# Substitutions in a nanobody against a DUF5615 protein

The starting design is a nanobody modelled against a DUF5615 domain-containing protein from Cytophagales, with its binding loops (CDRs) lying across a helix, a strand and the loops beside them. All structures and binding effects here are computed, and only experiments could confirm them.

Target sequence: MTFLADENFPVTAFRLLLESGFDIKHIAFDMPSITDVDVTELAIKENRIILTFDGDYGTLIFKFGYRPLGVVYFRLQNITAAEPAYIVRNLMKEGYELVNMHTVVENDKIRQRRIQ

Starting nanobody: QVQLVESGGGLVQAGDSLRLSCAASGRTSGTYSMAWFRQAPGKEREFVAAINRVTLRTYYADSVRGRFTISKDNAKNTVNLRMNSLKSEDTAIYYCAAIAESLELSEIRPESADYWGQGTQVTVSS

Backbone model:
């Protein structure tokens, strides 16, 4: 399973996931300042799950028909720079299906909608 | 499909601390939250504390906030309740529960739980 971290994804979390053996790229290292459309098209081309703090990807998927491998959207209050890495690892450990899903992670709950 | 086993209950004095553990096994991928409930004699089962299995964020009943701490041990796959400054009012059977529905932690009620442990007795003497 491969990932694409959007520009707003913390560098600390990105490096923790790399060190854990995840196949992950980060937009800020390769292509700073590209649009959400450009990120989505890259994720589709490379078959990667988008990791983001930006809610606009839902619109691209459900209104405009883009179909990335998946999206994990972080909507937590007072999140630390490392927490997104632990959350991704916990999603995998707890057996959540991330492929073909728009997954929203909030402080208290996880919401998923199938991308179709 | 999920089995829950509580441990750590007992008889203690007011002011003491106690640590409860809930071991979860089986197919846990269908659960979003773990919670502790308690039931005193003659009363209905009431919410104590909850934790989201993924974010590890927590929520507490007002009666225990600041005294009790819920946490998850990923290595042991347990959910723990550390109870400090125990009062006689804390005397109850404590139940571990798993919630399959994705709910706000503050909305968790006994009816929300899909899996229950058998309970462990905590008795706090004056």
């Amino acid at each position: 399973m491969t990932f694409l971290a959007d520009e707003n994804f913390p560098v600390t979390a990105f490096r923790l996931l790399l060190e854990s053996g995840f196949d992950i790229k980060h937009i800020a290292f390769d292509m700073p300042s590209i649009t959400d459309v450009d990120v989505t098209e890259l994720a589709i081309k490379e078959n990667r799950i988008i990791l983001t703090f930006d809610g606009d990807y839902g619109t691209l998927i459900f209104k405009f028909g883009y179909r990335p491998l998946g999206v994990v959207y972080f909507r937590l209050q007072n999140i630390t720079a490392a927490e997104p890495a632990y959350i991704v690892r916990n999603l995998m450990k707890e057996g959540y299906e991330l492929v073909n899903m728009h997954t929203v992670v909030e402080n208290d709950k996880i919401r998923q909608r199938r991308i179709q | 499909q999920v089995q829950l086993v509580e441990s750590g209950g007992g008889l203690v004095q007011a002011g003491d601390s106690l640590r409860l553990s809930c071991a979860a096994s089986g197919r846990t991928s269908g659960t979003y939250s773990m919670a502790w409930f308690r039931q005193a004699p003659g009363k209905e089962r009431e919410f104590v504390a909850a934790i989201n299995r993924v974010t590890l964020r927590t929520y507490y009943a007002d009666s225990v906030r600041g005294r009790f701490t819920i946490s998850k041990d990923n290595a042991k796959n347990t959910v723990n309740l550390r109870m400090n400054s125990l009062k006689s009012e804390d005397t109850a059977i404590y139940y571990c529960a798993a919630i399959a529905e994705s709910l706000e932690l503050s909305e968790i009620r006994p009816e929300s739980a899909d899996y229950w442990g058998q309970g462990t007795q905590v008795t706090v003497s004056s």

Residues are numbered sequentially along each chain, not by an antibody scheme. In CDR2, V54 nestles among target I87, L91, Y96 and I110, while N52, T55 and R57 hydrogen-bond to the target's N107–D108 loop. Binder R53 and framework K72 form salt bridges with target E94. In CDR1, Y32 rests against target Y96 and I110. In CDR3, S102 bonds to the backbone of target I110, E104 pairs with target K109, and L105 lies against target D108.

## V54I

Does V54I compromise recognition of the target?

Prediction: No, recognition is about the same. The larger CDR2 side chain keeps touching target L91, Y96 and I110, trading I87 for N90 and E94, and the backbone bond to target N90 survives. This hydrophobic patch appears to accept an extra carbon without rewarding it. The starting design remains the running best.

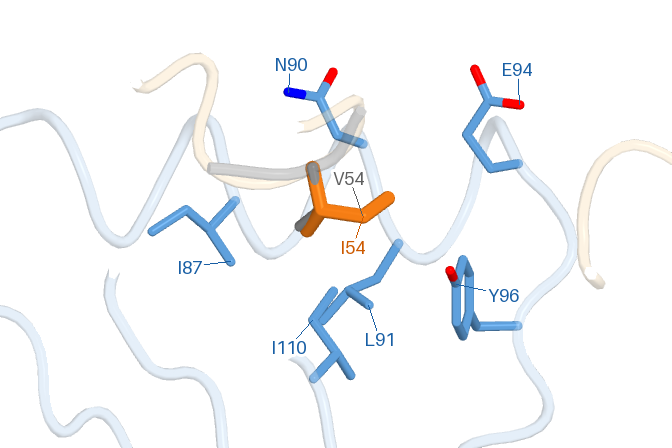
V54I among target I87, L91, Y96 and I110, with the old side chain gray, the new one orange and target residues blue. The close-ups each come from a single predicted structure, whose polar contacts are dashed; a bond that most other predictions lack is treated as absent in the text.

## R57K/L105F

R57K/L105F would impair recognition of the target. True?

Prediction: True, recognition would be severely impaired. Beforehand, R57 in CDR2 forms a salt bridge with target E83 and hydrogen bonds with Q77 and N107, while binder L105 touches target D108. The variant cannot be placed reliably, and neither substitution can be blamed alone. Both are dropped.

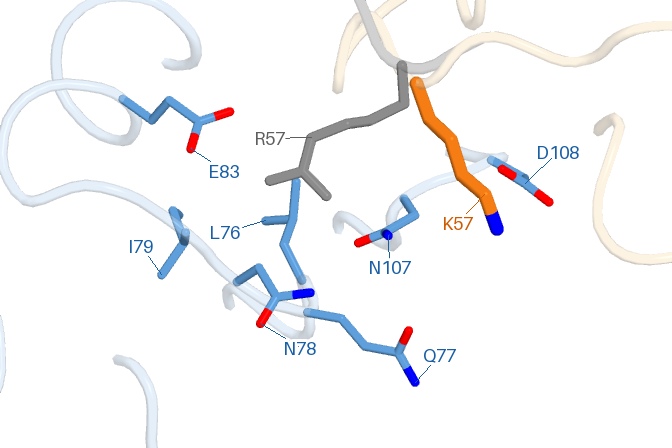
R57K laid onto the earlier design's pose, near target Q77, E83 and N107.

## R57T

Should R57T be considered a gain-of-binding variant?

Prediction: No, the effect on binding is roughly neutral. Threonine gives up arginine's links to target Q77 and E83, instead bonding to the backbone of target N107 and touching D108. The salt bridge therefore looks replaceable, though the running best keeps R57.

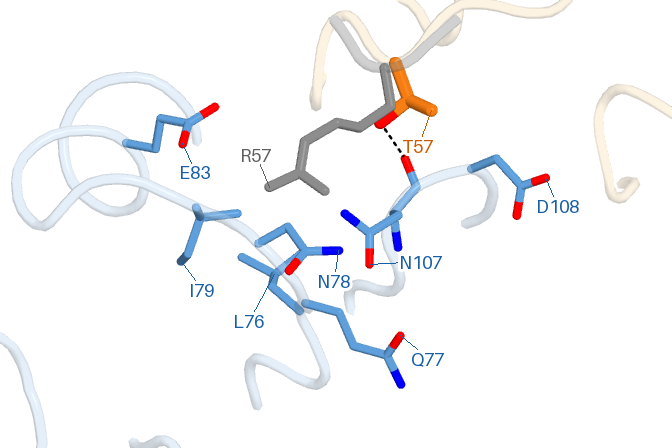
R57T beside target E83, N107 and D108.

## S33G/T55R

Does the S33G/T55R variant still hold onto the target as well as before?

Prediction: No, it holds on far less well. S33 in CDR1 has no steady target contact, whereas T55 in CDR2 touches target L76 and bonds to the N107 backbone. Arginine might crowd that spot, or glycine might loosen CDR1, but no dependable pose emerges to tell. The pair is discarded.

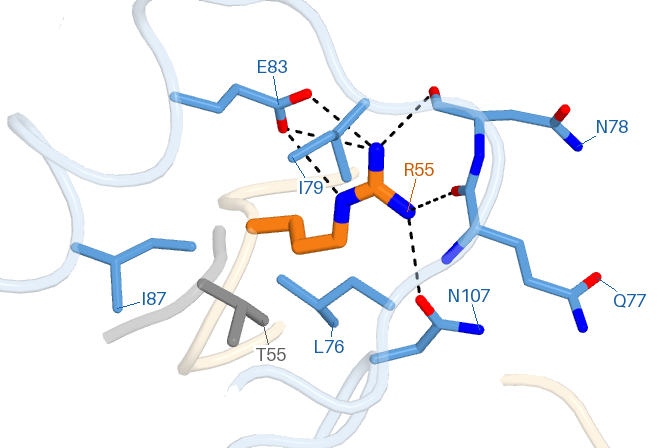
T55R near target L76 and N107.

## Y32M/V54A

Does Y32M/V54A compromise recognition of the target?

Prediction: Yes, recognition is badly compromised. Binder Y32 and V54 both lean on target Y96 and I110, and the variant's placement is uncertain. Shrinking both plausibly leaves the hydrophobic patch poorly covered, although their effects cannot be separated. The starting design stays.

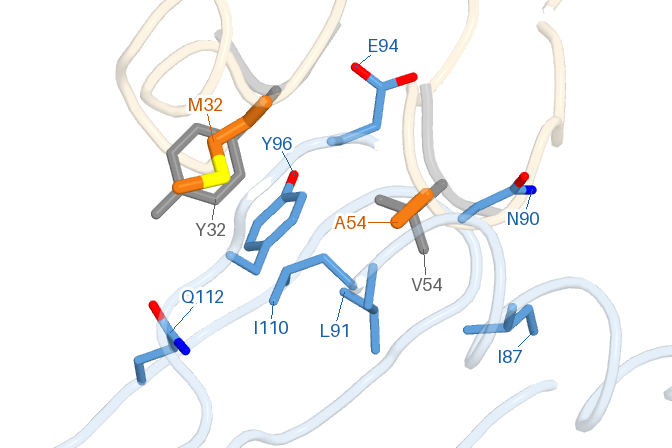
Y32M/V54A with target I87, L91, Y96 and I110.

## S29G

S29G would impair recognition of the target. True?

Prediction: Not true; recognition would improve. Serine in CDR1 sits against target G95, which glycine only grazes. Elsewhere, binder E101 gains packing and a backbone hydrogen bond with target I110, while binder Y32 loses its contacts with target Y96 and I110. Glycine's flexible backbone may let the loops settle differently. S29G is carried forward.

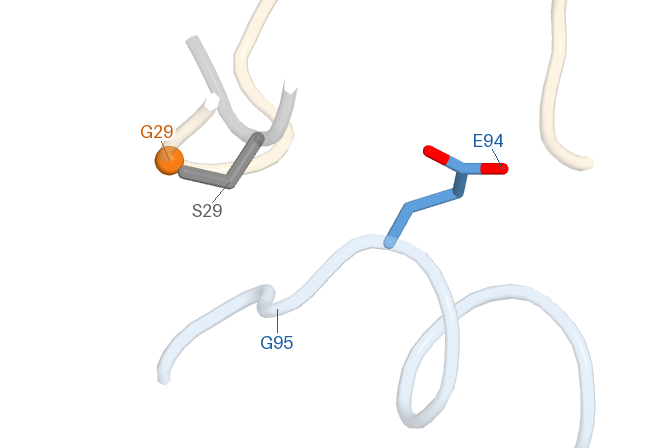
S29G next to target E94 and G95.

## R53Y

Should R53Y be considered a gain-of-binding variant?

Prediction: Yes, it gains binding. This CDR2 position still lies against target E94 but loses its salt bridge, so the local contacts do not explain the gain. Binder Y32 returns to target Y96 and binder N52 regains a bond to the target D108 backbone, while binder E101 leaves target I110. R53Y joins the running best.

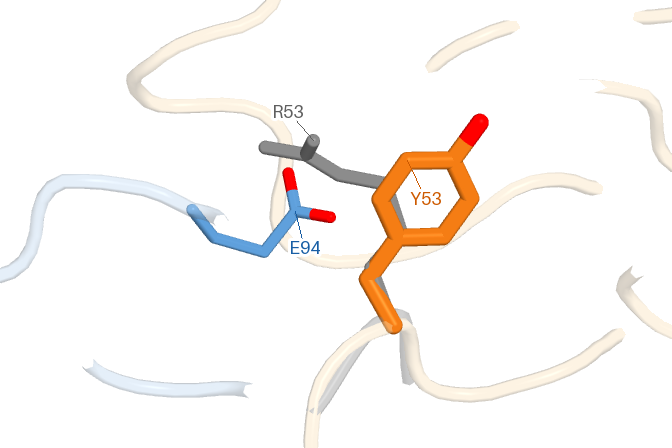
R53Y beside target E94.

## Y32N

Does the Y32N variant still hold onto the target as well as before?

Prediction: Yes, and even better. In place of tyrosine's contact with target Y96, asparagine in CDR1 touches target I110 and hydrogen-bonds to its backbone. A small amide is a natural partner for exposed strand backbone, which may explain the gain. Binder E104 also recovers its salt bridge with target K109. Y32N is kept.

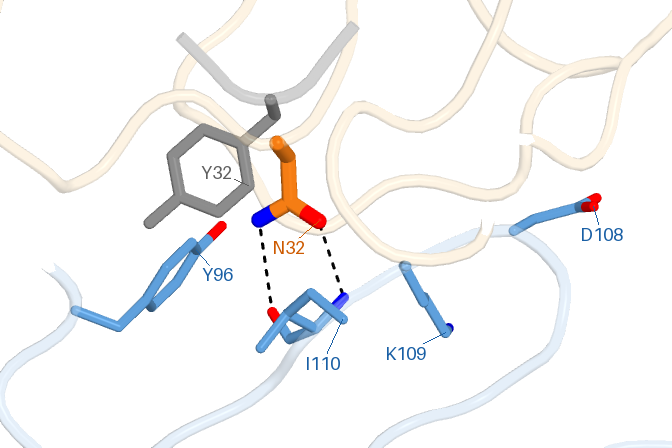
Y32N with target Y96 and I110.

## N32L

Does N32L compromise recognition of the target?

Prediction: Yes, recognition is compromised. Leucine touches target Y96 but cannot make asparagine's side-chain bond to the I110 backbone, and hydrogen bonds from binder N74 and L105 also disappear. Since leucine and asparagine are similar in size, polarity seems to matter here. N32 stays.

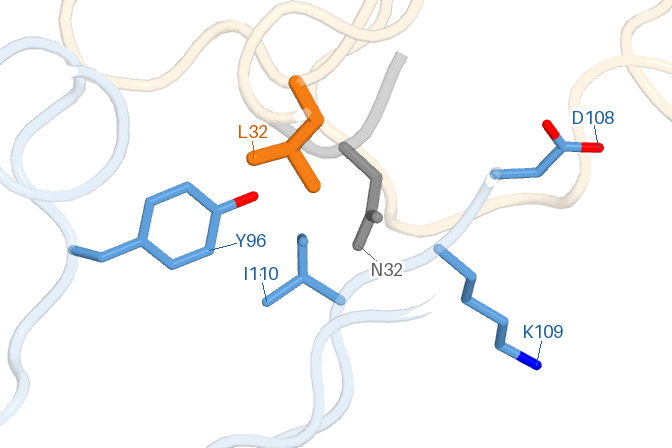
N32L near target Y96 and I110.

## N32I

N32I would impair recognition of the target. True?

Prediction: True, recognition would be impaired. Isoleucine likewise exchanges the bond to target I110 for contact with Y96, and binder E104 loses its salt bridge with target K109. A differently branched hydrocarbon appears no substitute for the amide, and N32 is retained.

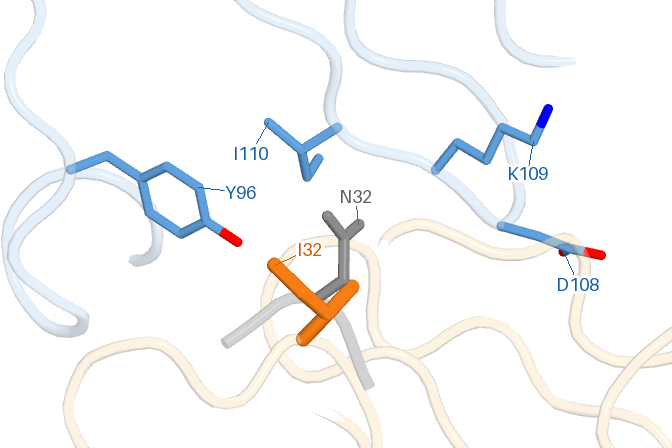
N32I near target Y96, K109 and I110.

## E104R/L105I

Should E104R/L105I be considered a gain-of-binding variant?

Prediction: No, it loses a great deal of binding. In CDR3, E104 pairs with target K109 while sitting near the acidic E106 and D108. Arginine reverses this, pairing with target D108 but approaching the positive K109. Binder I105 keeps leucine's contacts with target D108. These contacts do not readily explain so large a loss, nor assign it to either substitution. Neither is kept.

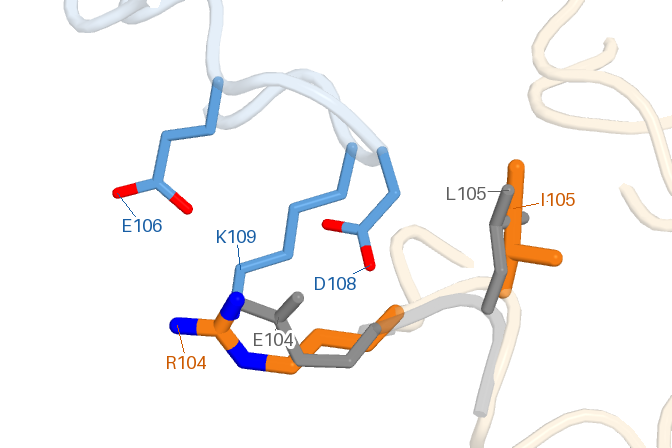
E104R/L105I with target E106, D108 and K109.

## R57N

Does the R57N variant still hold onto the target as well as before?

Prediction: Yes, and better still. Asparagine in CDR2 loses arginine's links to target Q77 and E83, stays against N107 and adds a hydrogen bond to D108. Threonine is also short and polar, yet neutral in the starting design, so this particular bond may be what helps. R57N enters the running best.

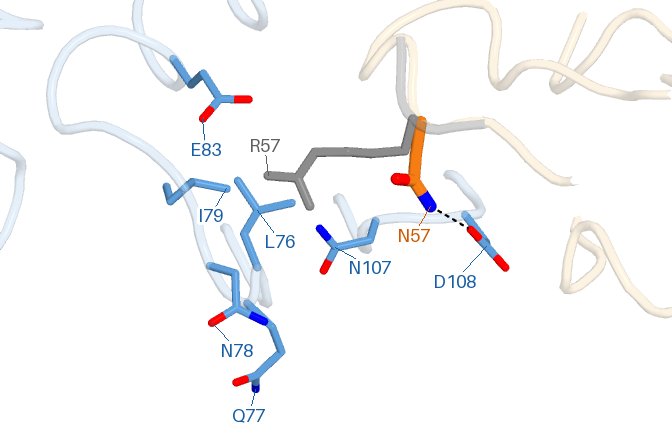
R57N near target Q77, E83, N107 and D108.

## N32Y

Does N32Y compromise recognition of the target?

Prediction: Yes, recognition suffers greatly. Restoring the original tyrosine brings packing against target Y96 and I110 but removes the hydrogen bond to the I110 backbone. As with leucine and isoleucine, packing seems a poor trade for that bond. The running best keeps N32.

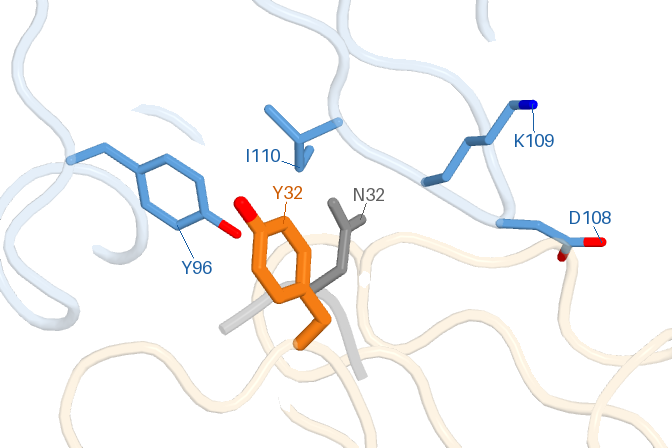
N32Y beside target Y96 and I110.

## Y53N

Y53N would impair recognition of the target. True?

Prediction: Not true; recognition stays about steady. Asparagine rests against target E94 as tyrosine does, and binder G30 gains a backbone bond to that same residue. The aromatic ring appears dispensable, but with no clear gain, Y53 stays.

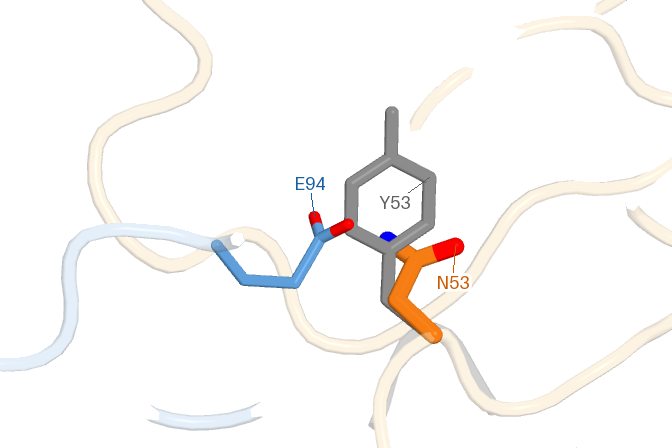
Y53N next to target E94.

## L105Y

Should L105Y be considered a gain-of-binding variant?

Prediction: No, binding falls sharply. Leucine in CDR3 lies against target D108 and bonds to it through its own backbone. With tyrosine the nanobody has no trustworthy placement, perhaps because the ring is too bulky here. That would also fit the loss with R57K/L105F. L105 is retained.

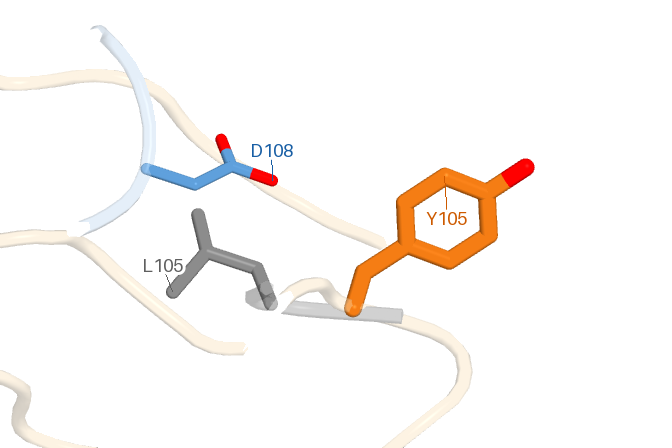
L105Y laid onto the earlier design's pose, beside target D108.

## N52Y

Does the N52Y variant still hold onto the target as well as before?

Prediction: No, its hold is much weaker. N52 in CDR2 touches target D108 and hydrogen-bonds to its backbone. Tyrosine probably cannot reproduce that close polar fit, though the variant's pose is too uncertain to show it. N52 stays.

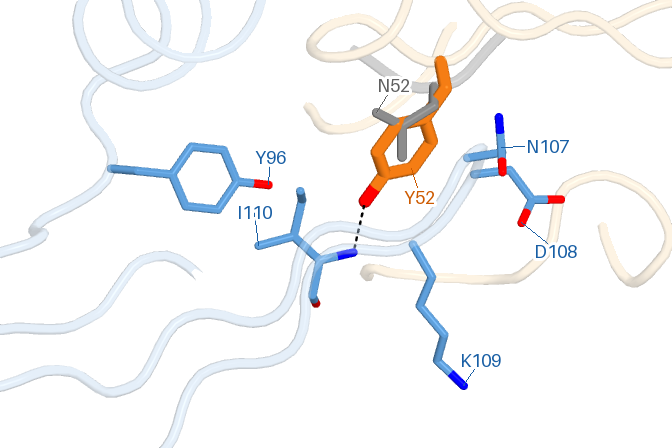
N52Y near target N107, D108 and K109.

## V54Y/S102I

Does V54Y/S102I compromise recognition of the target?

Prediction: Yes, severely. Binder V54 occupies the hydrophobic patch, and binder S102 bonds to the backbone of target I110. Tyrosine could overfill the patch, and isoleucine lacks serine's hydroxyl. Either or both could be responsible, and no reliable arrangement is found. The pair is dropped.

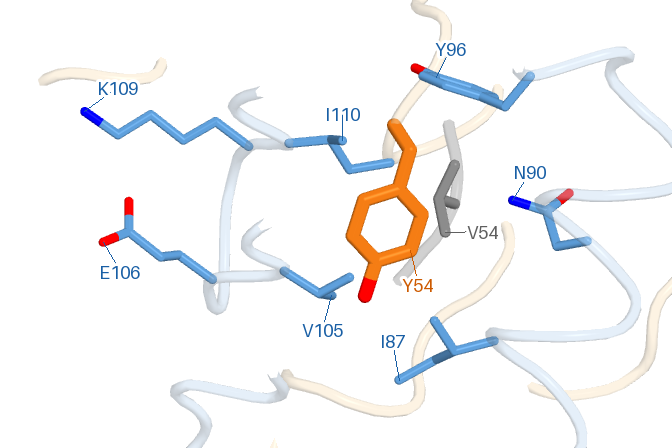
V54Y among target I87, N90, Y96 and I110.

## T28K/Y53L

T28K/Y53L would impair recognition of the target. True?

Prediction: Not true; recognition would improve. Position 28 in CDR1 only brushes target E94 before and after, and leucine in CDR2 preserves tyrosine's contact with it. Binder R27 gains a salt bridge with target E94, and binder N32 gains a bond to the target D108 backbone. The benefit may thus be indirect, and neither substitution can take sole credit. Both are carried forward.

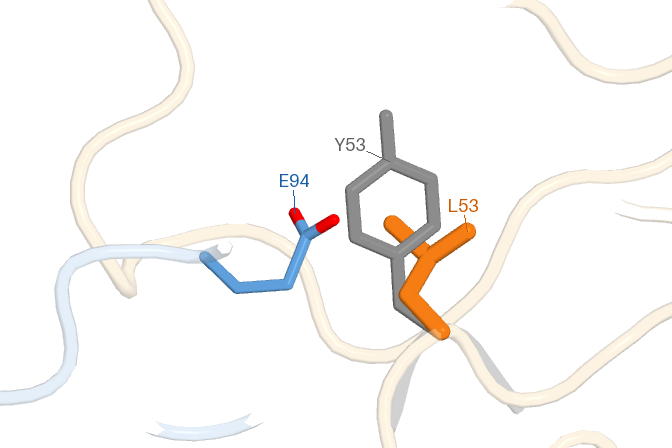
Y53L beside target E94.

## S29G/Y32N/R57N/T28K/R53L

The best design overall combines these substitutions, with position 53 reaching leucine by way of tyrosine. It is predicted to bind far better than the starting design, and its interface is modelled with confidence.

Final nanobody: QVQLVESGGGLVQAGDSLRLSCAASGRKGGTNSMAWFRQAPGKEREFVAAINLVTLNTYYADSVRGRFTISKDNAKNTVNLRMNSLKSEDTAIYYCAAIAESLELSEIRPESADYWGQGTQVTVSS

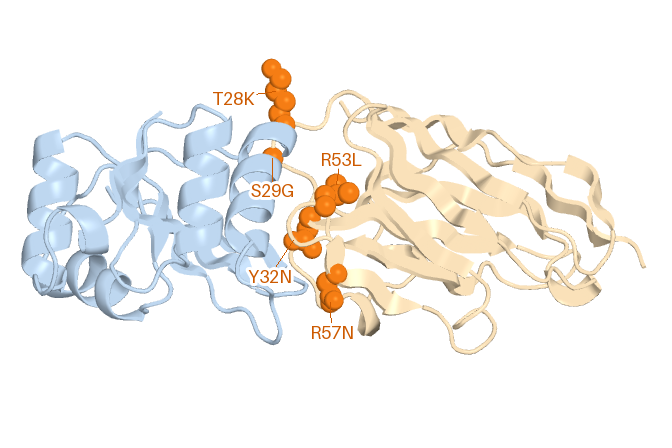
The final complex, with the target pale blue, the binder pale orange and side chains that differ from the start as orange spheres.

## What does this target want from a binder?

The predictions favor a compact hydrophobic residue at binder position 54, valine or isoleucine, against the target patch around L91, Y96 and I110. Around it they favor short polar side chains that hydrogen-bond to the target's N107–I110 stretch, largely to its backbone. Asparagine is preferred at binder positions 32, 52 and 57. Binder T55 and S102 make similar bonds, though neither is tested alone.

Target E94 takes salt bridges from binder R27 and K72, while binder position 53 appears to do better uncharged. Glycine is favored over serine at binder position 29. In CDR3, the predictions support keeping E104 beside target K109 and L105 against target D108.

They argue against leucine, isoleucine or tyrosine at binder position 32, and against tyrosine at 52 or 105. Alanine or tyrosine at 54 and arginine at 55 or 104 also look risky, although that evidence comes only from paired substitutions.